Editing a nanobody against a Williamsia esterase

The target was an esterase from Williamsia, possibly just one domain of it: MNAVTVRRYVYLDATAGDPGQDYGDLFLPPGPHARGSLPLVVLVHGGGWNSRYGAGTFVPFARTLAARGLAVYNLEYRRLGSGGGWPTTFTDVAAGVDFVPTVLADNPAIATADSTIVGHSAGAQLAVWAGTRRPSTTQPPPVRAIWRPTRIISLAGPLNMRAAADTGDRRVIRALGGTPTQVPDRYRAVDPIENLDPSASITVVHGTADTVVRPSQSTTYVEALTRAGGRPRLVLLPRQSHSALVTSTSSAFPRVVDLIVSAARPVP

The starting nanobody, numbered sequentially along its chain rather than by an antibody scheme: EVQLVESGGGLVQTGDSLRLSCAASGSISDGDFAAWFRQAPGKQRELVARVLGDGSTYYADFAKVRFTISRDTAKQTVYLQMSSLRPEDTAVYYCAVYKDQNFYWGQGTQVTVSS

Folding the sequences together gives this model.
Amino acid sequence: MNAVTVRRYVYLDATAGDPGQDYGDLFLPPGPHARGSLPLVVLVHGGGWNSRYGAGTFVPFARTLAARGLAVYNLEYRRLGSGGGWPTTFTDVAAGVDFVPTVLADNPAIATADSTIVGHSAGAQLAVWAGTRRPSTTQPPPVRAIWRPTRIISLAGPLNMRAAADTGDRRVIRALGGTPTQVPDRYRAVDPIENLDPSASITVVHGTADTVVRPSQSTTYVEALTRAGGRPRLVLLPRQSHSALVTSTSSAFPRVVDLIVSAARPVP
Amino acid sequence: EVQLVESGGGLVQTGDSLRLSCAASGSISDGDFAAWFRQAPGKQRELVARVLGDGSTYYADFAKVRFTISRDTAKQTVYLQMSSLRPEDTAVYYCAVYKDQNFYWGQGTQVTVSS
Repeated sequence: MNAVTVRRYVYLDATAGDPGQDYGDLFLPPGPHARGSLPLVVLVHGGGWNSRYGAGTFVPFARTLAARGLAVYNLEYRRLGSGGGWPTTFTDVAAGVDFVPTVLADNPAIATADSTIVGHSAGAQLAVWAGTRRPSTTQPPPVRAIWRPTRIISLAGPLNMRAAADTGDRRVIRALGGTPTQVPDRYRAVDPIENLDPSASITVVHGTADTVVRPSQSTTYVEALTRAGGRPRLVLLPRQSHSALVTSTSSAFPRVVDLIVSAARPVP
Repeated sequence: EVQLVESGGGLVQTGDSLRLSCAASGSISDGDFAAWFRQAPGKQRELVARVLGDGSTYYADFAKVRFTISRDTAKQTVYLQMSSLRPEDTAVYYCAVYKDQNFYWGQGTQVTVSS
């Protein structure tokens, strides 16, 4: 049978986390694979940092990418309502992405020197933050930043969390446990616009009809990173909604898939 | 560049204990980890355990009860203490370091557990 295969990796056990949520599922294309032949994509699902939405929402996305010849690591993490929130949601995502070297060592077919992280909505905030982390033992949340992707792709992400919170986005406020006035250190720690990395390869994709996360969240981030000396790519998809970017039946979905596949090509 | 030399392998009996050592020639920074992997004949290499710079550990399910990974930063050495060895633990054991987005591997040490 030439089907996509799936294997679960638990990145935190019951003593350190919750093995029922602290996992990543590795999707591989069918057939035997030469060493280093599969580009890696790490997927981070969205859903407002809330337990109502999980990694299962990204299974069709992961299968589609794997069918295109990519190794796909679909990450789950604890969320609001299931043991997450500040700081747990962020430390889980950091641990999950820092587990990637173990996944790579266990799967010689996956390219080790070339990788992409992709997130949608709340997952885009997490993916951009995780991909631009700096090691810190003193700044909460403390992070090691053992693994960093080669490329970062944001799909409809709230990349300026302070501005979202200031204009009344209660999802951001709940995720961080307060407003920017109440918990300014938390926004400074994880807000992508407060953690610009001019050396990072970042592509920012947004639908112009997105009413859930306004397109200005992406355009403001791109402007700020450009001013800081970075070279981000902005891709605006005309008249596309928030969910269309990751909904397998939408007209936008094939374009998002093609963008990811094109970006994830192996480095010779 | 990190160079790694494993030692402590050998032939032992079921139920025995054995301690593997891995001497690293380079410094291991806070952002890196050290690990032990094993490869049995005809099988893929698999993680046994890894330890981070802060001492945090992770173990494969088969290793959680019987094996302990540790490090001695003064000696730049990583250890794998193996207890209650079984014939299925027979493998070449490799020390590995992940540093600067790259894996560095030792040459391996053979562990053979007779019934």

All structures and binding outcomes here were computed, and none was measured.

The first mutant carried Q101S in the binder's CDR3, and its predicted interface was likely worse than that of the starting design. Q101 had made a hydrogen bond to the backbone of target I146. With serine there, the complex could not be modelled reliably, so there were no new contacts to compare. Serine is polar too, but much shorter, and it may have been unable to reach. The starting design remained the incumbent, the best design so far.

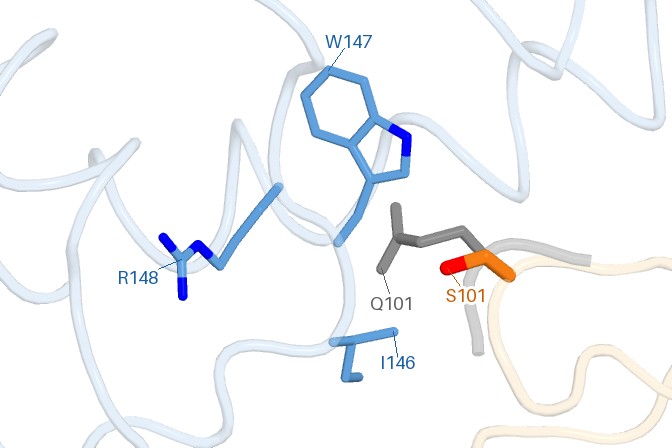
Q101S beside target I146, W147 and R148, with the old side chain in gray, the new one in orange and the target's residues in blue. In every panel, a dashed line is a polar contact in that particular model; the text goes by what most predictions agree on, which may be fewer bonds.

When Y98D was introduced into CDR3, predicted binding declined sharply. The binder's tyrosine had rested against target P101 and I146, and the aspartate mutant found no dependable placement. Proline and isoleucine offer a greasy surface that suits an aromatic ring. A short, charged side chain covers little of it and is costly to pull out of water, which probably explains the drop.

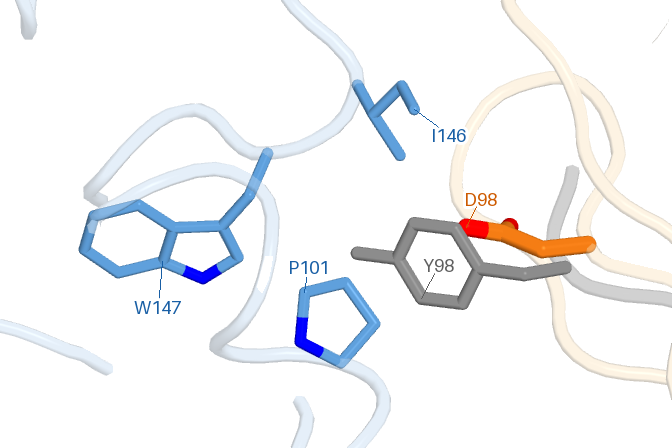
Y98D laid onto the earlier design's pose, with target P101, I146 and W147.

I'd call D32Y, in CDR1, a big winner for predicted binding. The aspartate had held no consistent contact with the target, and the tyrosine only grazed target I146, but the whole nanobody shifted. Binder F33 and Y58 now packed against target T102, and binder R50 made a hydrogen bond to it. In exchange, binder L47 left target T102, binder Y58 lost a hydrogen bond to the backbone of target V10, and binder W105 came off target A105.

The ring's own light touch seemed too small to explain so large a gain, and the new seating around target T102 may have mattered more. D32Y was carried forward as the incumbent.

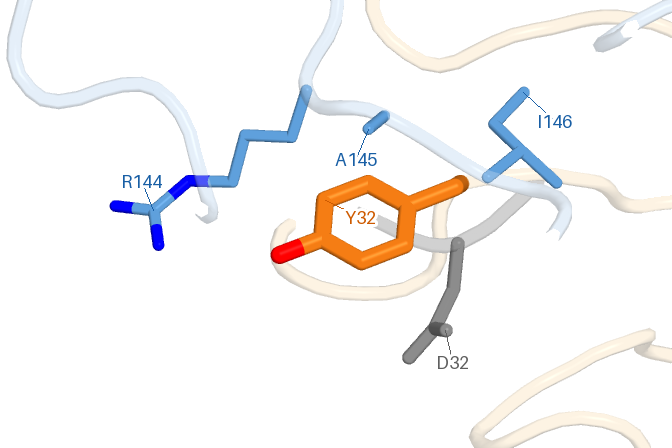
D32Y near target R144, A145 and I146.

With F103A in CDR3, the predicted interface was likely far worse than the incumbent's. The binder's phenylalanine had packed against target A105, in a helix, and T112, in a loop. The alanine mutant gave no trustworthy pose. Both of those target residues are small, so the binder presumably had to supply the bulk between them, and a lone methyl group could not.

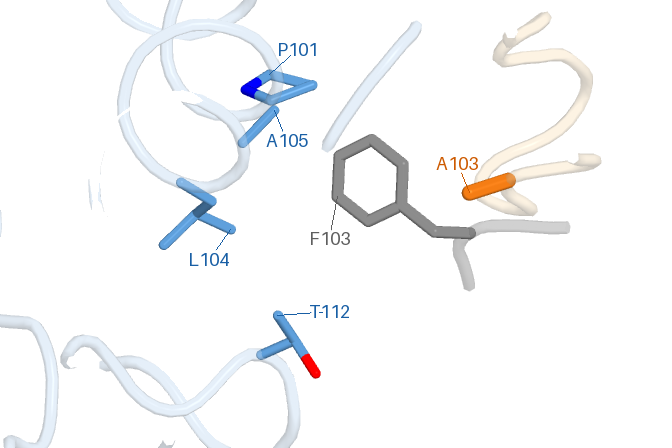
F103A with target P101, L104, A105 and T112.

When Y58I went into the incumbent's CDR2, predicted binding fell steeply. Binder Y58 had lain against target F99 and T102, and with isoleucine the placement of the nanobody became uncertain. Isoleucine is hydrophobic, but it is branched and shorter and has neither a flat face nor a hydroxyl. Greasiness alone was apparently not enough here.

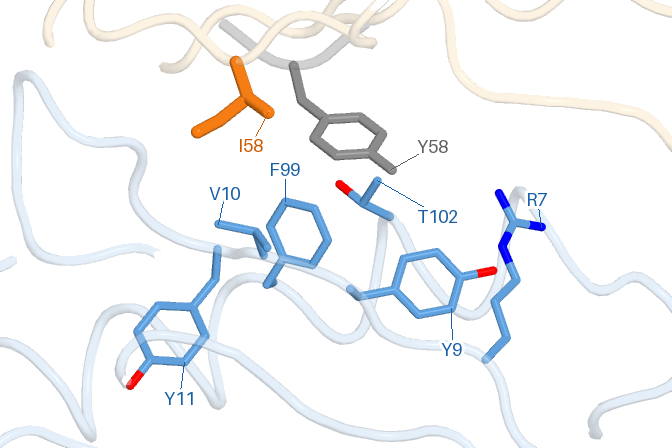
Y58I among target R7, Y9, V10, Y11, F99 and T102.

I'd rate Y58H a heavy loser for predicted binding. Again, no reliable pose emerged to replace the tyrosine's packing on target F99 and T102. Histidine keeps a flat ring and can form hydrogen bonds, but it is smaller and more polar, so it may have covered this helical patch too poorly.

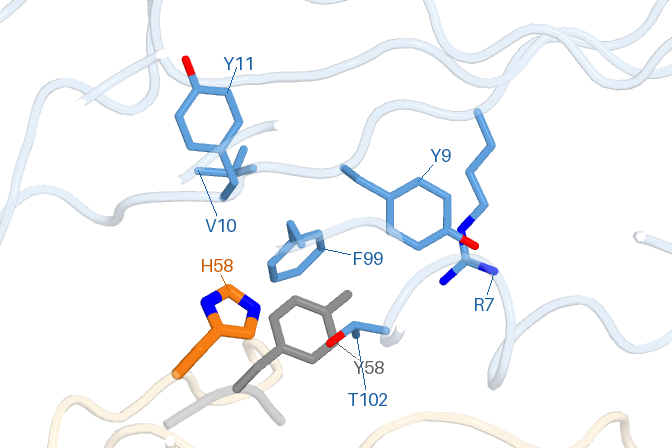
Y58H among target R7, Y9, V10, Y11, F99 and T102.

For Y58R, the modelled interface was likely much poorer than the incumbent's. This complex could not be placed with confidence either. Arginine has plenty of reach, but it is flexible and would bring a positive charge toward target F99 and the nearby R7. Taken together, the three substitutions suggested that the site favored tyrosine's combination of a large, neutral ring and a polar tip.

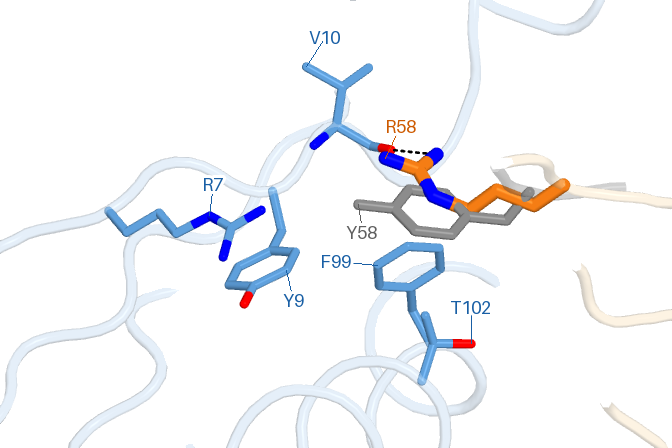
Y58R with target R7, Y9, V10, F99 and T102.

When F103M was introduced, predicted binding dropped a long way. The binder's methionine kept the contact with target A105 but touched target P101 in place of T112. Elsewhere, binder R50 and Y58 lost their hold on target T102, and binder Q101 stopped packing on target W147. Binder L47 returned to target T102, binder Y58 regained its bond to the backbone of target V10, and binder D54 packed on target R144.

Several of these changes reversed those that had come with D32Y. My inference is that the rigid ring at binder position 103 helped hold the better arrangement, and that a flexible chain let it slip.

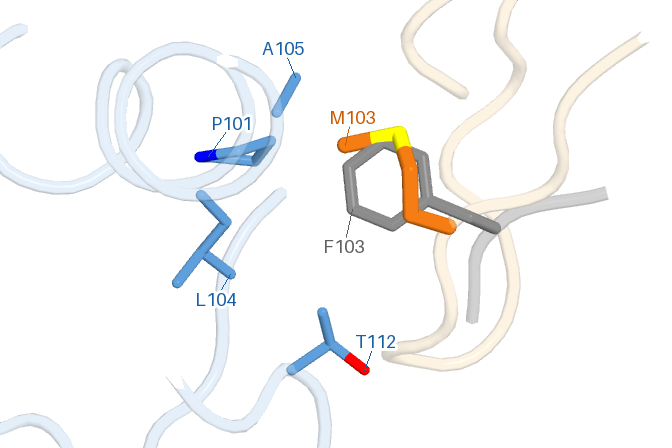
F103M with target P101, L104, A105 and T112.

I'd count Y98M as a loser for predicted binding. The binder's methionine still packed on target P101 but no longer on I146. Binder Q101 also lost its hydrogen bond to the backbone of target I146 and its packing on R148. New contacts, from binder F33 to target A105 and from binder F103 to target L104, did not make up the difference. The setback was milder than with aspartate, though on a different incumbent. That fit a site that prefers a nonpolar surface, ideally one broad enough to span both target residues.

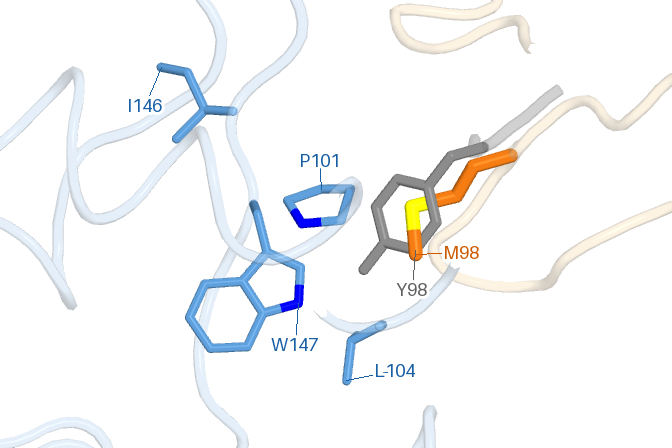
Y98M with target P101, L104, I146 and W147.

The interface predicted for Q101W was likely far worse than that of the incumbent. By this point the binder's glutamine made hydrogen bonds to the backbone of target I146 and R148, and packed on W147 and R148. Tryptophan preserved the packing but made neither bond. This suggested that the exposed backbone of the target loop needed a polar partner, and that a bigger ring was no substitute.

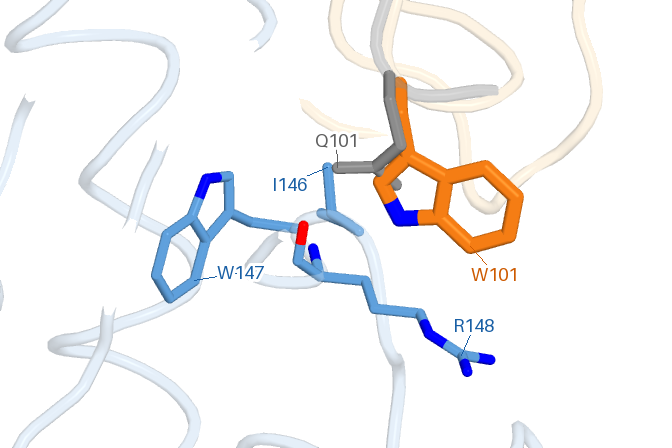
Q101W beside target I146, W147 and R148.

When L52W was placed in CDR2, predicted binding declined severely. The binder's leucine had packed against target I146, a natural pairing of two aliphatic side chains, and the tryptophan mutant settled into no reliable pose. The much larger ring may have crowded the interface, although without a pose that remained a guess.

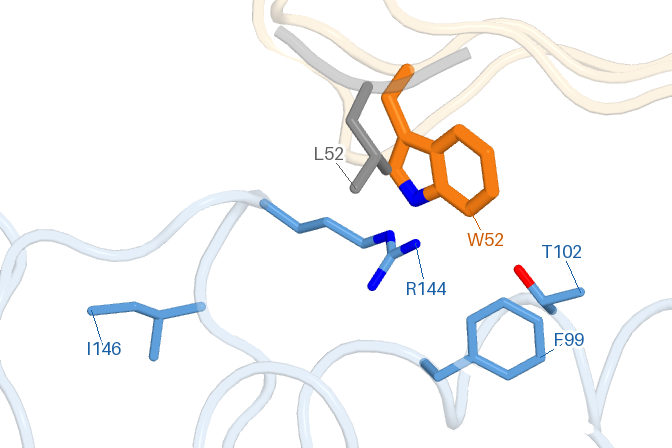
L52W with target F99, T102, R144 and I146.

I'd call Y32T, in CDR1, about neutral for predicted binding. The tyrosine's glancing contact with target I146 disappeared, and the threonine made no lasting contact of its own. The ring therefore seemed dispensable, and the earlier gain may have come mostly from removing the binder's aspartate. The contacts did not show why aspartate was unfavorable there. With no clear advantage for threonine, the incumbent kept Y32.

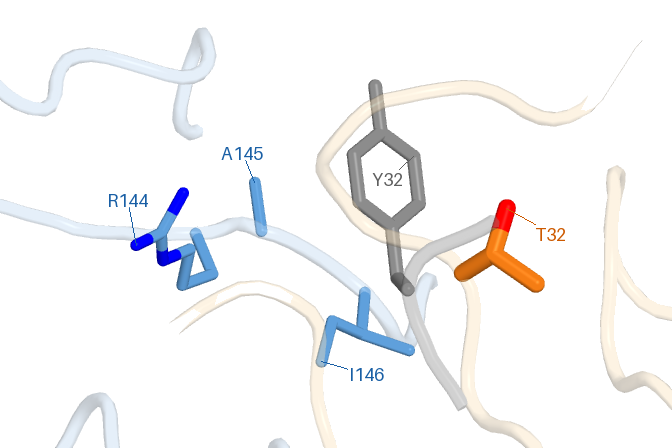
Y32T near target R144, A145 and I146.

With Q101R, the predicted interface was likely better than the incumbent's. The binder's glutamine had bonded to the backbone of target I146 and R148, whereas arginine bonded to the backbone of R148 and P149, further along the loop. The packing on target W147 and R148 was lost. Arginine is long and carries several hydrogen bond donors, which suits exposed backbone carbonyls. As with tryptophan, the outcome seemed to follow the backbone bonds more than the packing. Q101R joined D32Y in the incumbent.

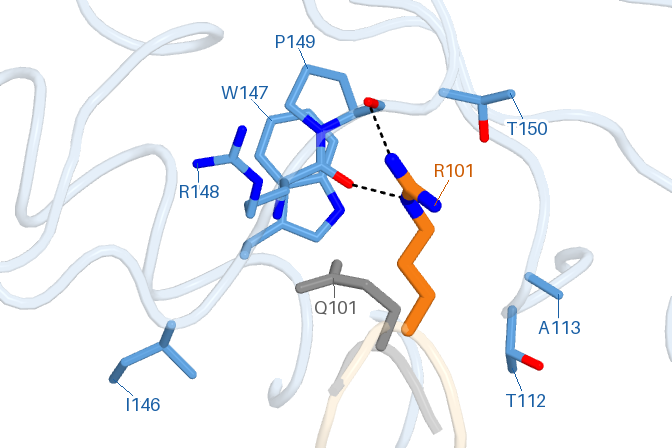
Q101R with target T112, A113 and I146 through T150.

When R101S was introduced into this incumbent, predicted binding fell sharply. The binder's serine only brushed target T112, A113 and R148, and both backbone hydrogen bonds were gone. Contacts also vanished some distance away: binder L47 came off target D106, and binder Y58 lost its hydrogen bond to target R7 and its packing on Y9. Serine had now fallen short of both glutamine and arginine, supporting the idea that this position needed length as well as polarity.

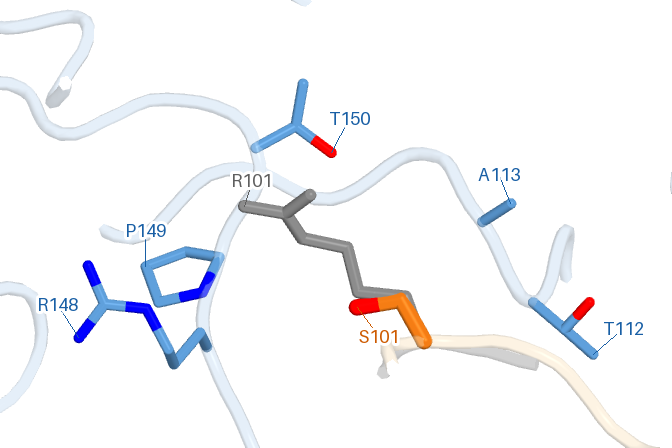
R101S with target T112, A113, R148, P149 and T150.

I'd put F103L down as a loser for predicted binding. The binder's leucine held on to target A105 but not T112, and the nanobody shifted. Binder W105 gained a contact with target A105, while binder L47 lost target A105 and D106, and binder Y58 lost its bond to target R7. Like methionine, leucine was hydrophobic yet failed to bridge the two target residues, which again pointed to the size and shape of the phenylalanine ring.

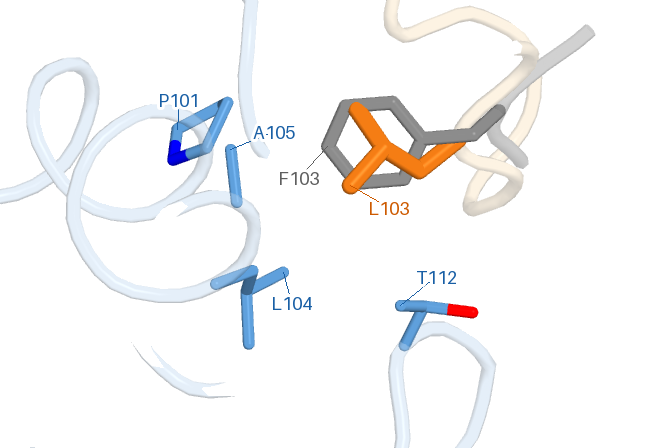
F103L with target P101, L104, A105 and T112.

The best design overall was D32Y/Q101R, which had a confidently modelled interface and was predicted to bind far better than the start: EVQLVESGGGLVQTGDSLRLSCAASGSISDGYFAAWFRQAPGKQRELVARVLGDGSTYYADFAKVRFTISRDTAKQTVYLQMSSLRPEDTAVYYCAVYKDRNFYWGQGTQVTVSS

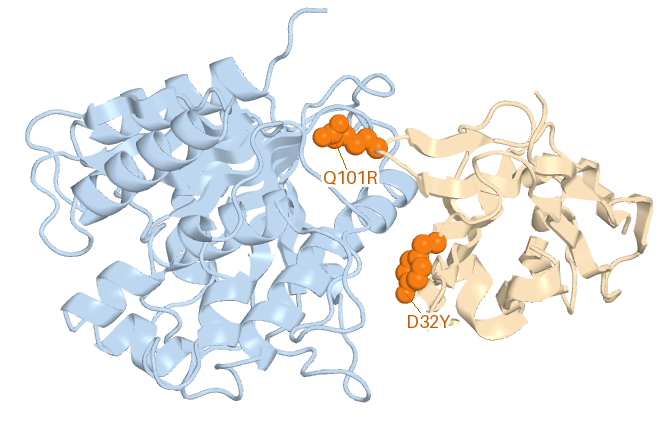
The whole final complex, with the target in pale blue, the binder in pale orange and the side chains that differ from the start as orange spheres.

For this target, the predictions favored aromatic cover over the helical surface running from F99 to A105. Binder Y58 packed on target Y9, F99 and T102 and bonded to R7, binder Y98 spanned target P101 and I146, and binder F103 bridged target A105 and T112. Every replacement of these three rings fared worse, even the hydrophobic ones. Binder F33, F37, L47 and R50 also contacted this face, but were never edited. Neither was binder R45, which sat close to the like charge of target R35.

Along the target loop from R144 to P149, the predictions favored a long hydrogen bond donor at binder position 101, with arginine the best of those tried, and a modest aliphatic side chain, leucine, at position 52. Binder position 32 did about equally well with tyrosine or threonine, although the tyrosine packed on target R144 and I146 in the final model. The binder choices they argued against were aspartate at 32 or 98, serine or tryptophan at 101, tryptophan at 52, and giving up the rings at 58, 98 and 103.